The starting design is a 123-residue nanobody for which modelling finds no reliable position on its target, a bacterial GYD domain-containing protein. All structures and binding outcomes here are computed predictions, not experimental measurements.

Target sequence: MKVVTIGSYSQAGLAALADATYEQRRAAMDELYSACGGKIIDYFFCDGDADFIAIAEVPSREVNKGMLNNALATGATVNLRSWYEIDLSAVTESQRKARDTFKPITE

Starting nanobody: EVQLVESGGGLVQPGGSLTLSCAASGFPILMYNMAWYRQAPGKKRELVAYISFFGRIDYMDSVKGRFTISRDNAKNSVYLQMNSLRAEDTAVYYCAKTKGAKKEPGEDSADYWGQGTLVTVSS

This is the structural model for those sequences.
Amino acid sequence: MKVVTIGSYSQAGLAALADATYEQRRAAMDELYSACGGKIIDYFFCDGDADFIAIAEVPSREVNKGMLNNALATGATVNLRSWYEIDLSAVTESQRKARDTFKPITE
Amino acid sequence: EVQLVESGGGLVQPGGSLTLSCAASGFPILMYNMAWYRQAPGKKRELVAYISFFGRIDYMDSVKGRFTISRDNAKNSVYLQMNSLRAEDTAVYYCAKTKGAKKEPGEDSADYWGQGTLVTVSS
């Protein structure tokens, strides 16, 4: 399943980042995701409210959560958040069923 | 200046134990993969133990169960606990800031190498 994860470096992580290249960080992330049965689709640094964005495939939400917990436990990263792809057609089908079953109180 | 300084090597009898330390300076090890390699006289340098920045650990088969790699990011150090030492463990041991767990290092396998510490296992 596809997942987008954004995150930031802690103070200690930012200090360590000074010696990194993009290639080194991408290779490290490739190793991390591969070790968990996932795959990086894209990975880049940004200057917004987060420091990096990872777009990946993971086997499950539980695997991704375990990876994020481990990353947080290193002390290098903070504020890790994930958005998982959903099936839009399944969502709108449920939405229509809910709408069609619900009758306003004024009826 | 970036440095990796190994220590703790020495002469030990078969079955003995040693703890190797690698003190890093000039960079924090926190987000980097670290490894111990060794090189016996007349042999190629070979991976002994690997520890990724996120805690994944790998060992060469011949040291598995006898050696333990660890890292202490707060002390900026990496350790190799060597137990049940054998004559074939005699080598110069090198600490490395490595790009990955490559069994046979090329010139670009590591960003930095230490100067090495000698371990001699002899009766």

Residues are numbered sequentially along each chain, not by an antibody scheme, and belong to the binder unless marked as the target's. Each mutant is made from, and compared with, the best design so far, and only mutants that improve on it are carried forward.

Problem: Explain briefly how Leu30→Tyr/Met31→His changes binding to the target.

Solution: It is predicted to erode binding. Two flexible hydrophobic side chains in CDR1 become more polar rings. Neither design has a dependable pose, so contacts cannot explain the loss.

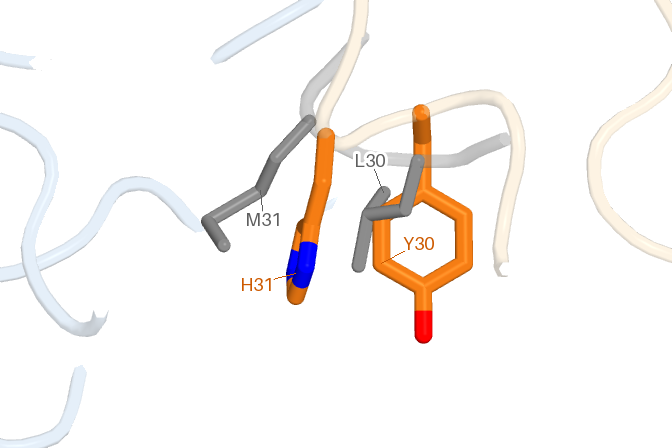
Leu30→Tyr/Met31→His, with old side chains gray and new ones orange; target residues, blue in the close-ups, are too distant to appear here. Throughout, dashed lines are the polar contacts of just the one model drawn; the discussion ignores those that don't recur across predictions.

Problem: Following Leu30→His/Phe54→Trp, how does the binder compare with the best design so far?

Solution: It is predicted to bind worse. CDR1 gains a polar ring and CDR2 a larger aromatic group, but the binder's placement remains unresolved.

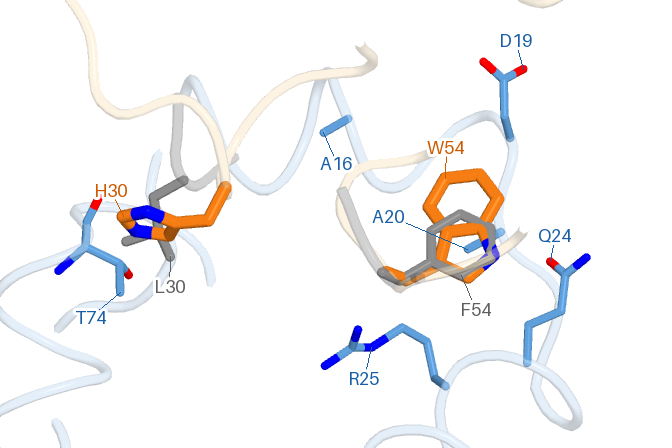
Leu30→His/Phe54→Trp near target Ala16, Gln24, Arg25 and Thr74.

Problem: Does Gly26→Leu/Pro28→Asn make a better or a worse binder?

Solution: Neither; predicted binding stays comparable. These CDR1 positions previously had no assignable contacts. Now Leu26 grazes target Asp19 and Asn28 rests against target Ala16, without any overall advantage.

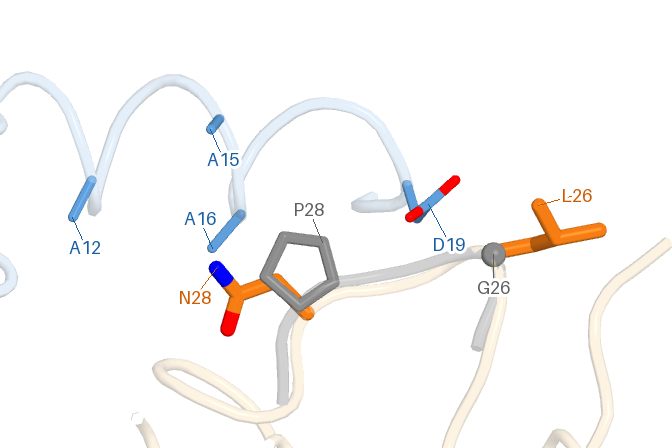
Gly26→Leu/Pro28→Asn beside target Ala12, Ala15, Ala16 and Asp19.

Problem: Is the interaction likely to be reinforced by Phe54→Tyr?

Solution: No, it is expected to be undermined. The replacement only adds a hydroxyl to a CDR2 ring. That hints at a dislike of polarity here, though there is no trustworthy pose to confirm it.

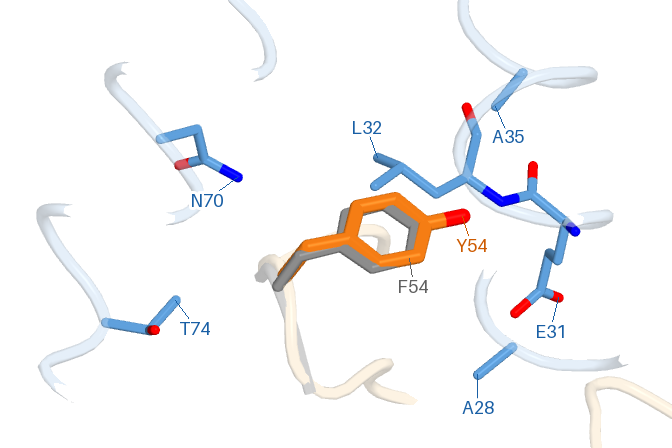
Phe54→Tyr with target Ala28, Leu32, Asn70 and Thr74.

Problem: Is Pro28→Thr/Tyr32→Ser worth synthesizing for tighter binding?

Solution: No, it is predicted to bind worse. CDR1 trades a rigid proline and a broad aromatic ring for small hydroxyl-bearing side chains. The pose stays uncertain, and the two effects cannot be separated.

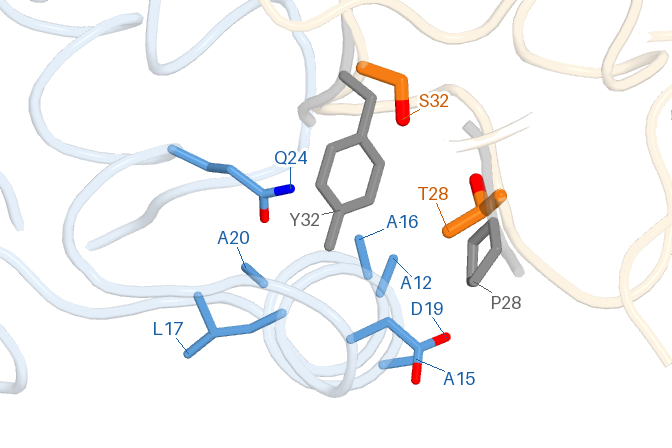
Pro28→Thr/Tyr32→Ser near target Ala16, Asp19, Ala20 and Gln24.

Problem: For Leu30→Tyr/Lys97→Glu, indicate the direction of any change in binding.

Solution: Downward: computed binding deteriorates. A bulky ring enters CDR1 while a charge at the base of CDR3 reverses. With no settled placement before or after, the cause remains open.

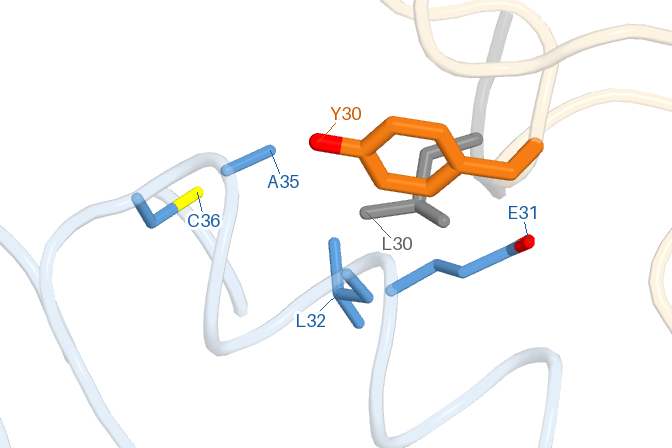
Leu30→Tyr with target Glu31, Leu32, Ala35 and Cys36.

Problem: How does Phe27→Asn change binding?

Solution: It weakens modelled binding. A phenylalanine here often supports the fold of CDR1, which a small amide might do poorly, but no reliable contacts are available to test that inference.

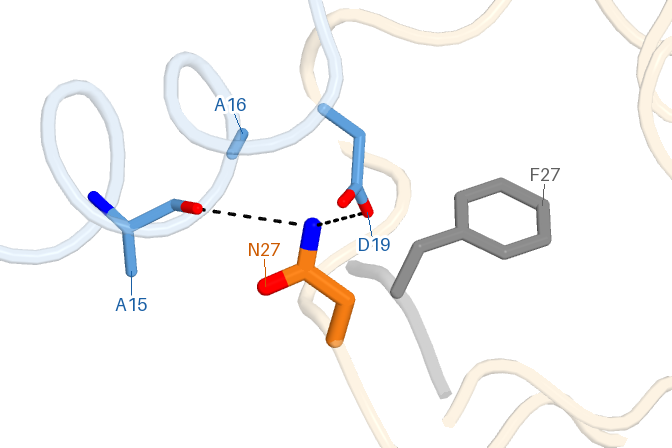
Phe27→Asn beside target Ala15, Ala16 and Asp19.

Problem: After Tyr50→Lys/Ser52→Lys, how does the binder compare with the best design so far?

Solution: It is expected to bind less well. Two neutral CDR2 residues become long, positively charged neighbours. They might repel each other, although the unresolved pose offers no explanation.

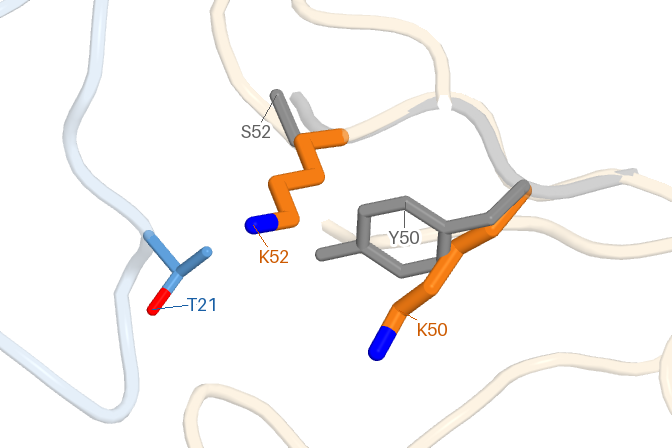
Tyr50→Lys/Ser52→Lys with target Thr21.

Problem: Would you judge Pro28→Trp/Met31→Trp a better or a worse binder?

Solution: A worse binder, by prediction. Two large indole rings add hydrophobic surface to CDR1 without giving the nanobody a definite seat. The starting design remains the best design so far.

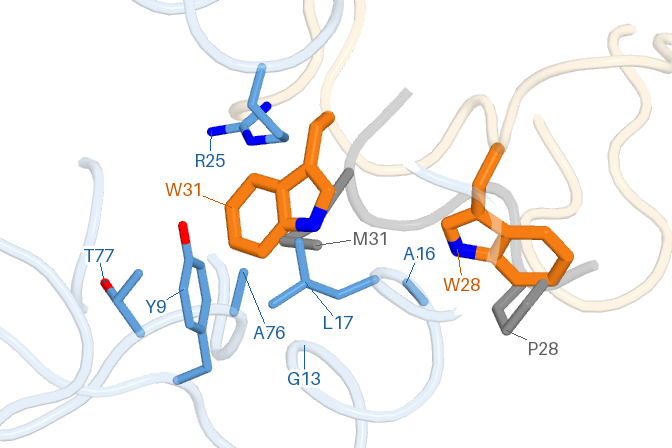
Pro28→Trp/Met31→Trp near target Tyr9, Ala16, Leu17 and Arg25.

Problem: Is Phe53→Gln likely to reinforce the interaction?

Solution: Yes, reinforcement is predicted, and this mutant is carried forward. With phenylalanine the binder had no clear placement; now it has one, in which Gln53 of CDR2 hydrogen-bonds to target Arg25. An amide can accept a hydrogen bond from arginine, which plausibly helps orient the binder.

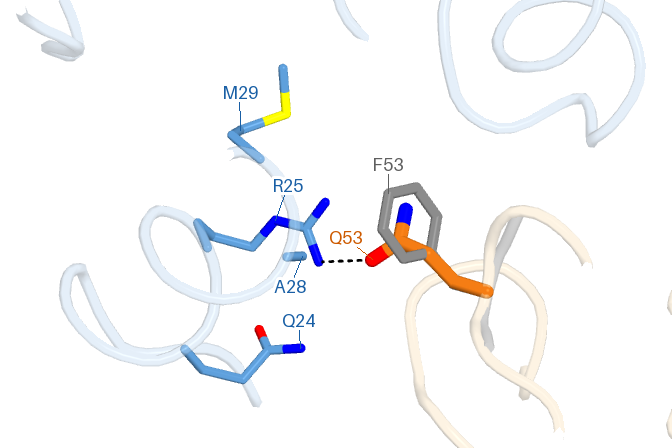
Phe53→Gln beside target Gln24, Arg25, Ala28 and Met29.

Problem: If tighter binding is the goal, is Gln53→Phe/Arg56→Gly worth making?

Solution: No, it is predicted to bind far worse. CDR2 loses the hydrogen bond from Gln53 to target Arg25 and the glancing contact of Arg56 with target Glu31, and the pose becomes uncertain again. Losing glutamine probably matters, though glycine may also loosen the loop.

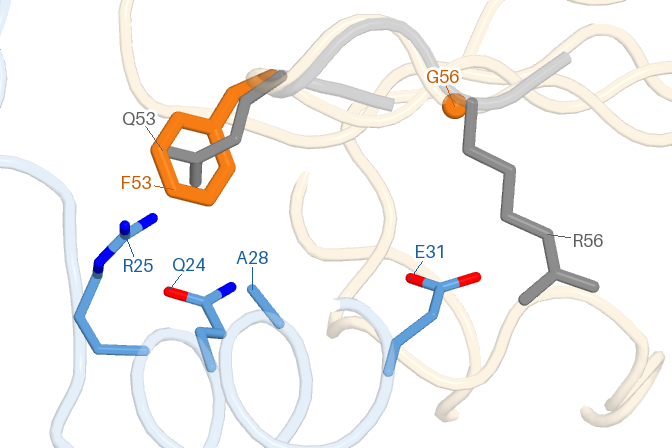
Gln53→Phe/Arg56→Gly with target Gln24, Arg25, Ala28 and Glu31.

Problem: In which direction, if any, does Pro28→Thr/Met31→Leu move binding?

Solution: Upward: predicted binding improves, and both replacements are kept. Pro28 lay against target Ala15 and Ala16, while Thr28 keeps only the latter, which Tyr32 stops packing against. Like methionine, Leu31 nestles among target Tyr9, Ala16, Leu17 and Arg25, with a backbone hydrogen bond to that arginine. It gives up target Gly13 and Ala76 but adds a backbone hydrogen bond to target Gln24. The shorter, branched side chain may seat CDR1 better, though neither replacement is tested alone.

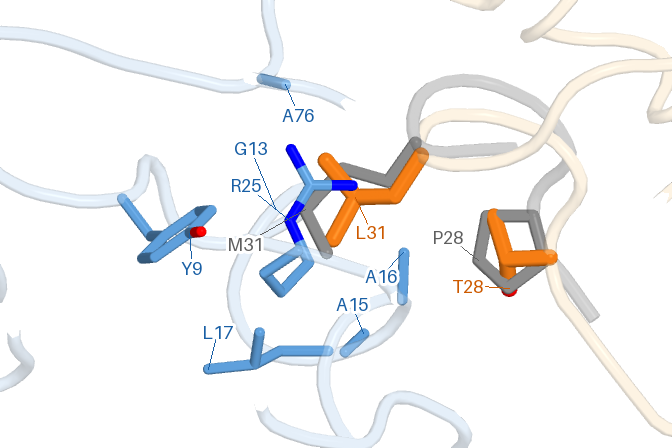
Pro28→Thr/Met31→Leu among target Tyr9, Ala15, Ala16, Leu17 and Arg25.

Problem: Explain briefly what Arg56→Leu/Ala101→Ser does to binding.

Solution: It boosts computed binding and becomes the best design so far. Arg56 only brushed target Glu31, whereas Leu56 packs against both that residue and target Ala35. Leucine plausibly suits the alanine methyl and the glutamate's hydrocarbon stem on this helix. Phe54 loses contact with target Ala28. Position 101 in CDR3 has no lasting contact in either form, but an indirect contribution is possible.

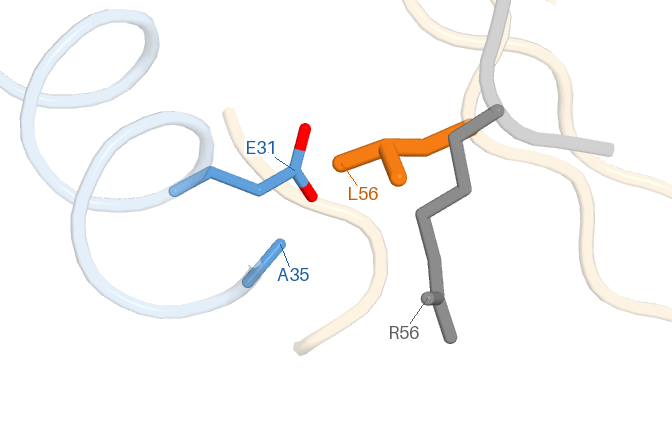
Arg56→Leu beside target Glu31 and Ala35.

Problem: Following Gly26→Arg/Phe54→Tyr, how does binding compare with the best design so far?

Solution: It is predicted to be weaker. Arg26 loses glycine's faint contact with target Asp19. Tyr54 still meets target Leu32 and Ala71, but lacks phenylalanine's packing against target Met29 and its backbone hydrogen bond to target Asn70. Target Gln24 gains a hydrogen bond from Asp111 while losing the Leu31 backbone bond and Tyr32 packing. As tyrosine also fared worse alone, its hydroxyl probably suits this hydrophobic patch poorly.

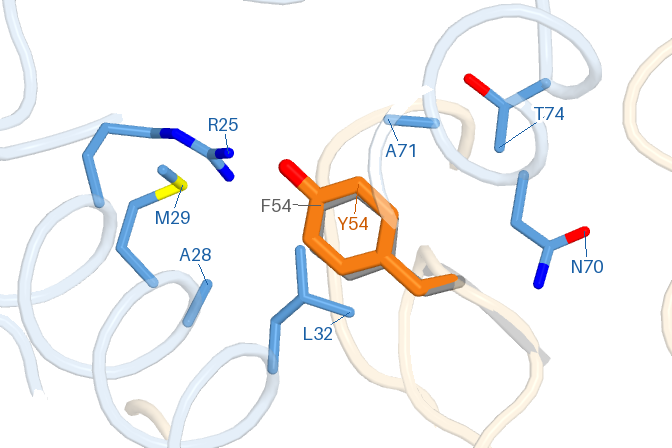
Phe54→Tyr among target Met29, Leu32, Asn70 and Ala71.

Problem: Does Leu30→Ile/Tyr50→Ile turn this into a better or a worse binder?

Solution: Neither; it stays comparable in the model. Ile30 retains leucine's contacts with target Ala12 and Ala76 and adds target Gly75. Ile50 loses tyrosine's packing and hydrogen bond with target Glu31. Ser101 now bonds to that glutamate and Phe54 regains target Ala28, so gains and losses may cancel.

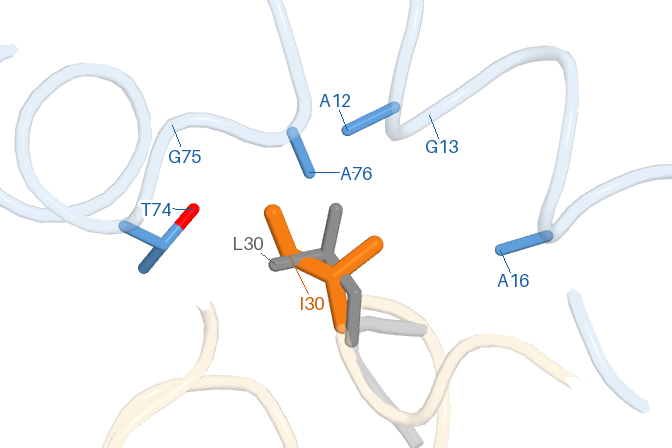
Leu30→Ile near target Ala12, Gly75 and Ala76.

Problem: Is the interaction likely to be strengthened by Leu31→Met/Tyr32→Asn?

Solution: No, it is predicted to weaken. Tyr32 lay against target Asp19, Ala20 and Gln24 and hydrogen-bonded to the backbone of target Ala16 and Ala20. Asn32, presumably too short, holds none of these. Met31 reaches target Ala76 but loses the backbone bond to target Gln24, while Phe54 trades target Met29 for target Ala28. Either replacement could contribute.

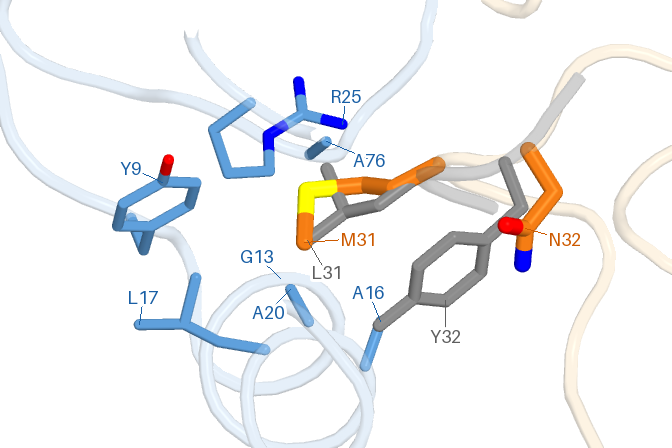
Leu31→Met/Tyr32→Asn with target Tyr9, Ala16, Ala20 and Arg25.

Problem: Is Lys102→Ala/Pro105→Leu worth synthesizing to tighten binding?

Solution: Probably not; predicted binding looks unchanged. Neither original CDR3 residue engages the target consistently. Ala102 merely skims target Glu31, and Leu105 finds no stable partner for its hydrophobic side chain.

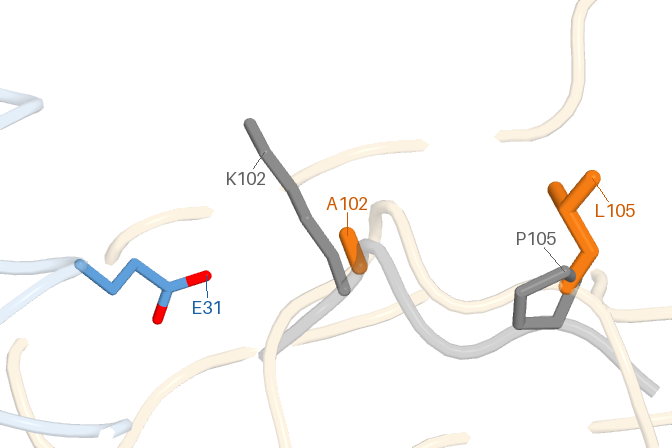
Lys102→Ala/Pro105→Leu with target Glu31.

Problem: For Asn33→Ser/Gly100→Leu, give the direction of any change in binding.

Solution: Upward: modelled binding improves, and both replacements are carried forward. Before and after, position 33 in CDR1 lightly touches target Glu31, as position 100 in CDR3 does target Ala27. The contacts do not explain the gain, though replacing glycine might restrain the loop.

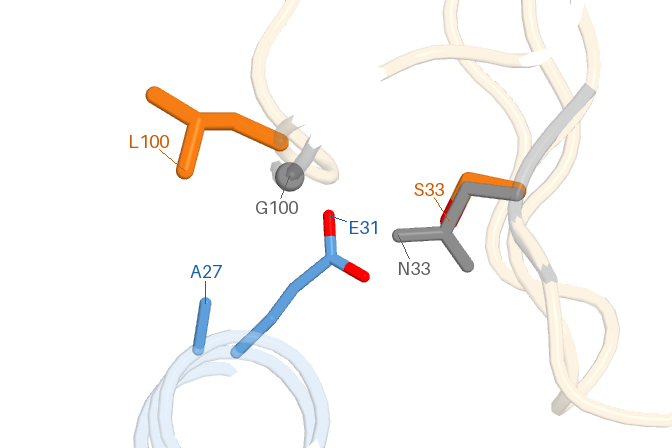
Asn33→Ser/Gly100→Leu beside target Ala27 and Glu31.

Problem: Say how Thr98→Val changes binding.

Solution: It leaves predicted binding about as it is. A methyl replaces a hydroxyl at a CDR3 position with no persistent target contact either way. Leu31 loses its backbone bond to target Gln24 without evident cost, and the replacement is not kept.

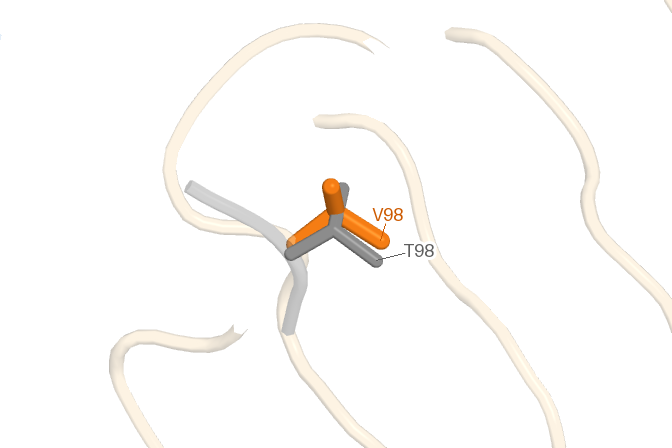
Thr98→Val, with no target residue near enough to be drawn.

The best design overall carries Pro28→Thr/Met31→Leu/Asn33→Ser/Phe53→Gln/Arg56→Leu/Gly100→Leu/Ala101→Ser. It is predicted to bind far better than the start, with moderate confidence in its modelled interface.

Final nanobody: EVQLVESGGGLVQPGGSLTLSCAASGFTILLYSMAWYRQAPGKKRELVAYISQFGLIDYMDSVKGRFTISRDNAKNSVYLQMNSLRAEDTAVYYCAKTKLSKKEPGEDSADYWGQGTLVTVSS

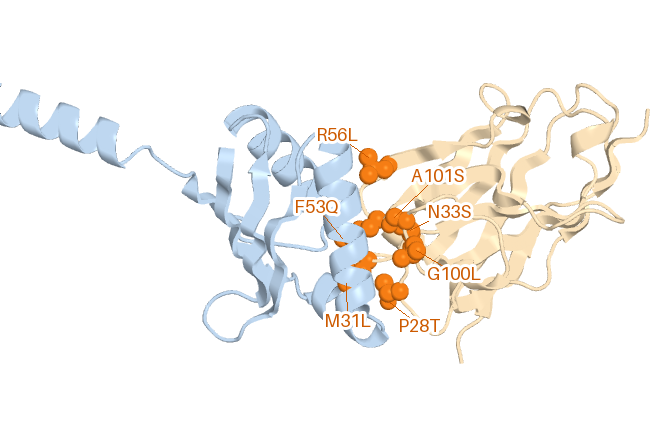
The final complex, with the target pale blue, the binder pale orange and side chains that differ from the start as orange spheres.

Against this largely helical site, the predictions favor an interface carried by CDR1 and CDR2. In CDR1 they favor a small Thr28 against target Ala16 and an aliphatic residue at 30 against target Ala12 and Ala76. Hydrophobic Leu31 sits by target Tyr9 and Leu17 while its backbone bonds to target Gln24 and Arg25, and Tyr32 offers both a packing ring and hydrogen bonds to the target backbone.

In CDR2, the clearest preference is for polar Gln53 facing target Arg25, the only gain traced to a single replacement. Nearby, the predictions favor nonpolar side chains: Phe54 on target Met29, Leu32 and Ala71, and Leu56 on target Glu31 and Ala35. Ser33, Leu100 and Ser101 accompany gains without a clear contact role.

The predictions argue against phenylalanine at 53, tyrosine at 54 and asparagine at 27. Less certainly, since the replacements came in pairs, they also disfavor rings at 30 or 31, small polar residues at 32, and lysines at 50 and 52.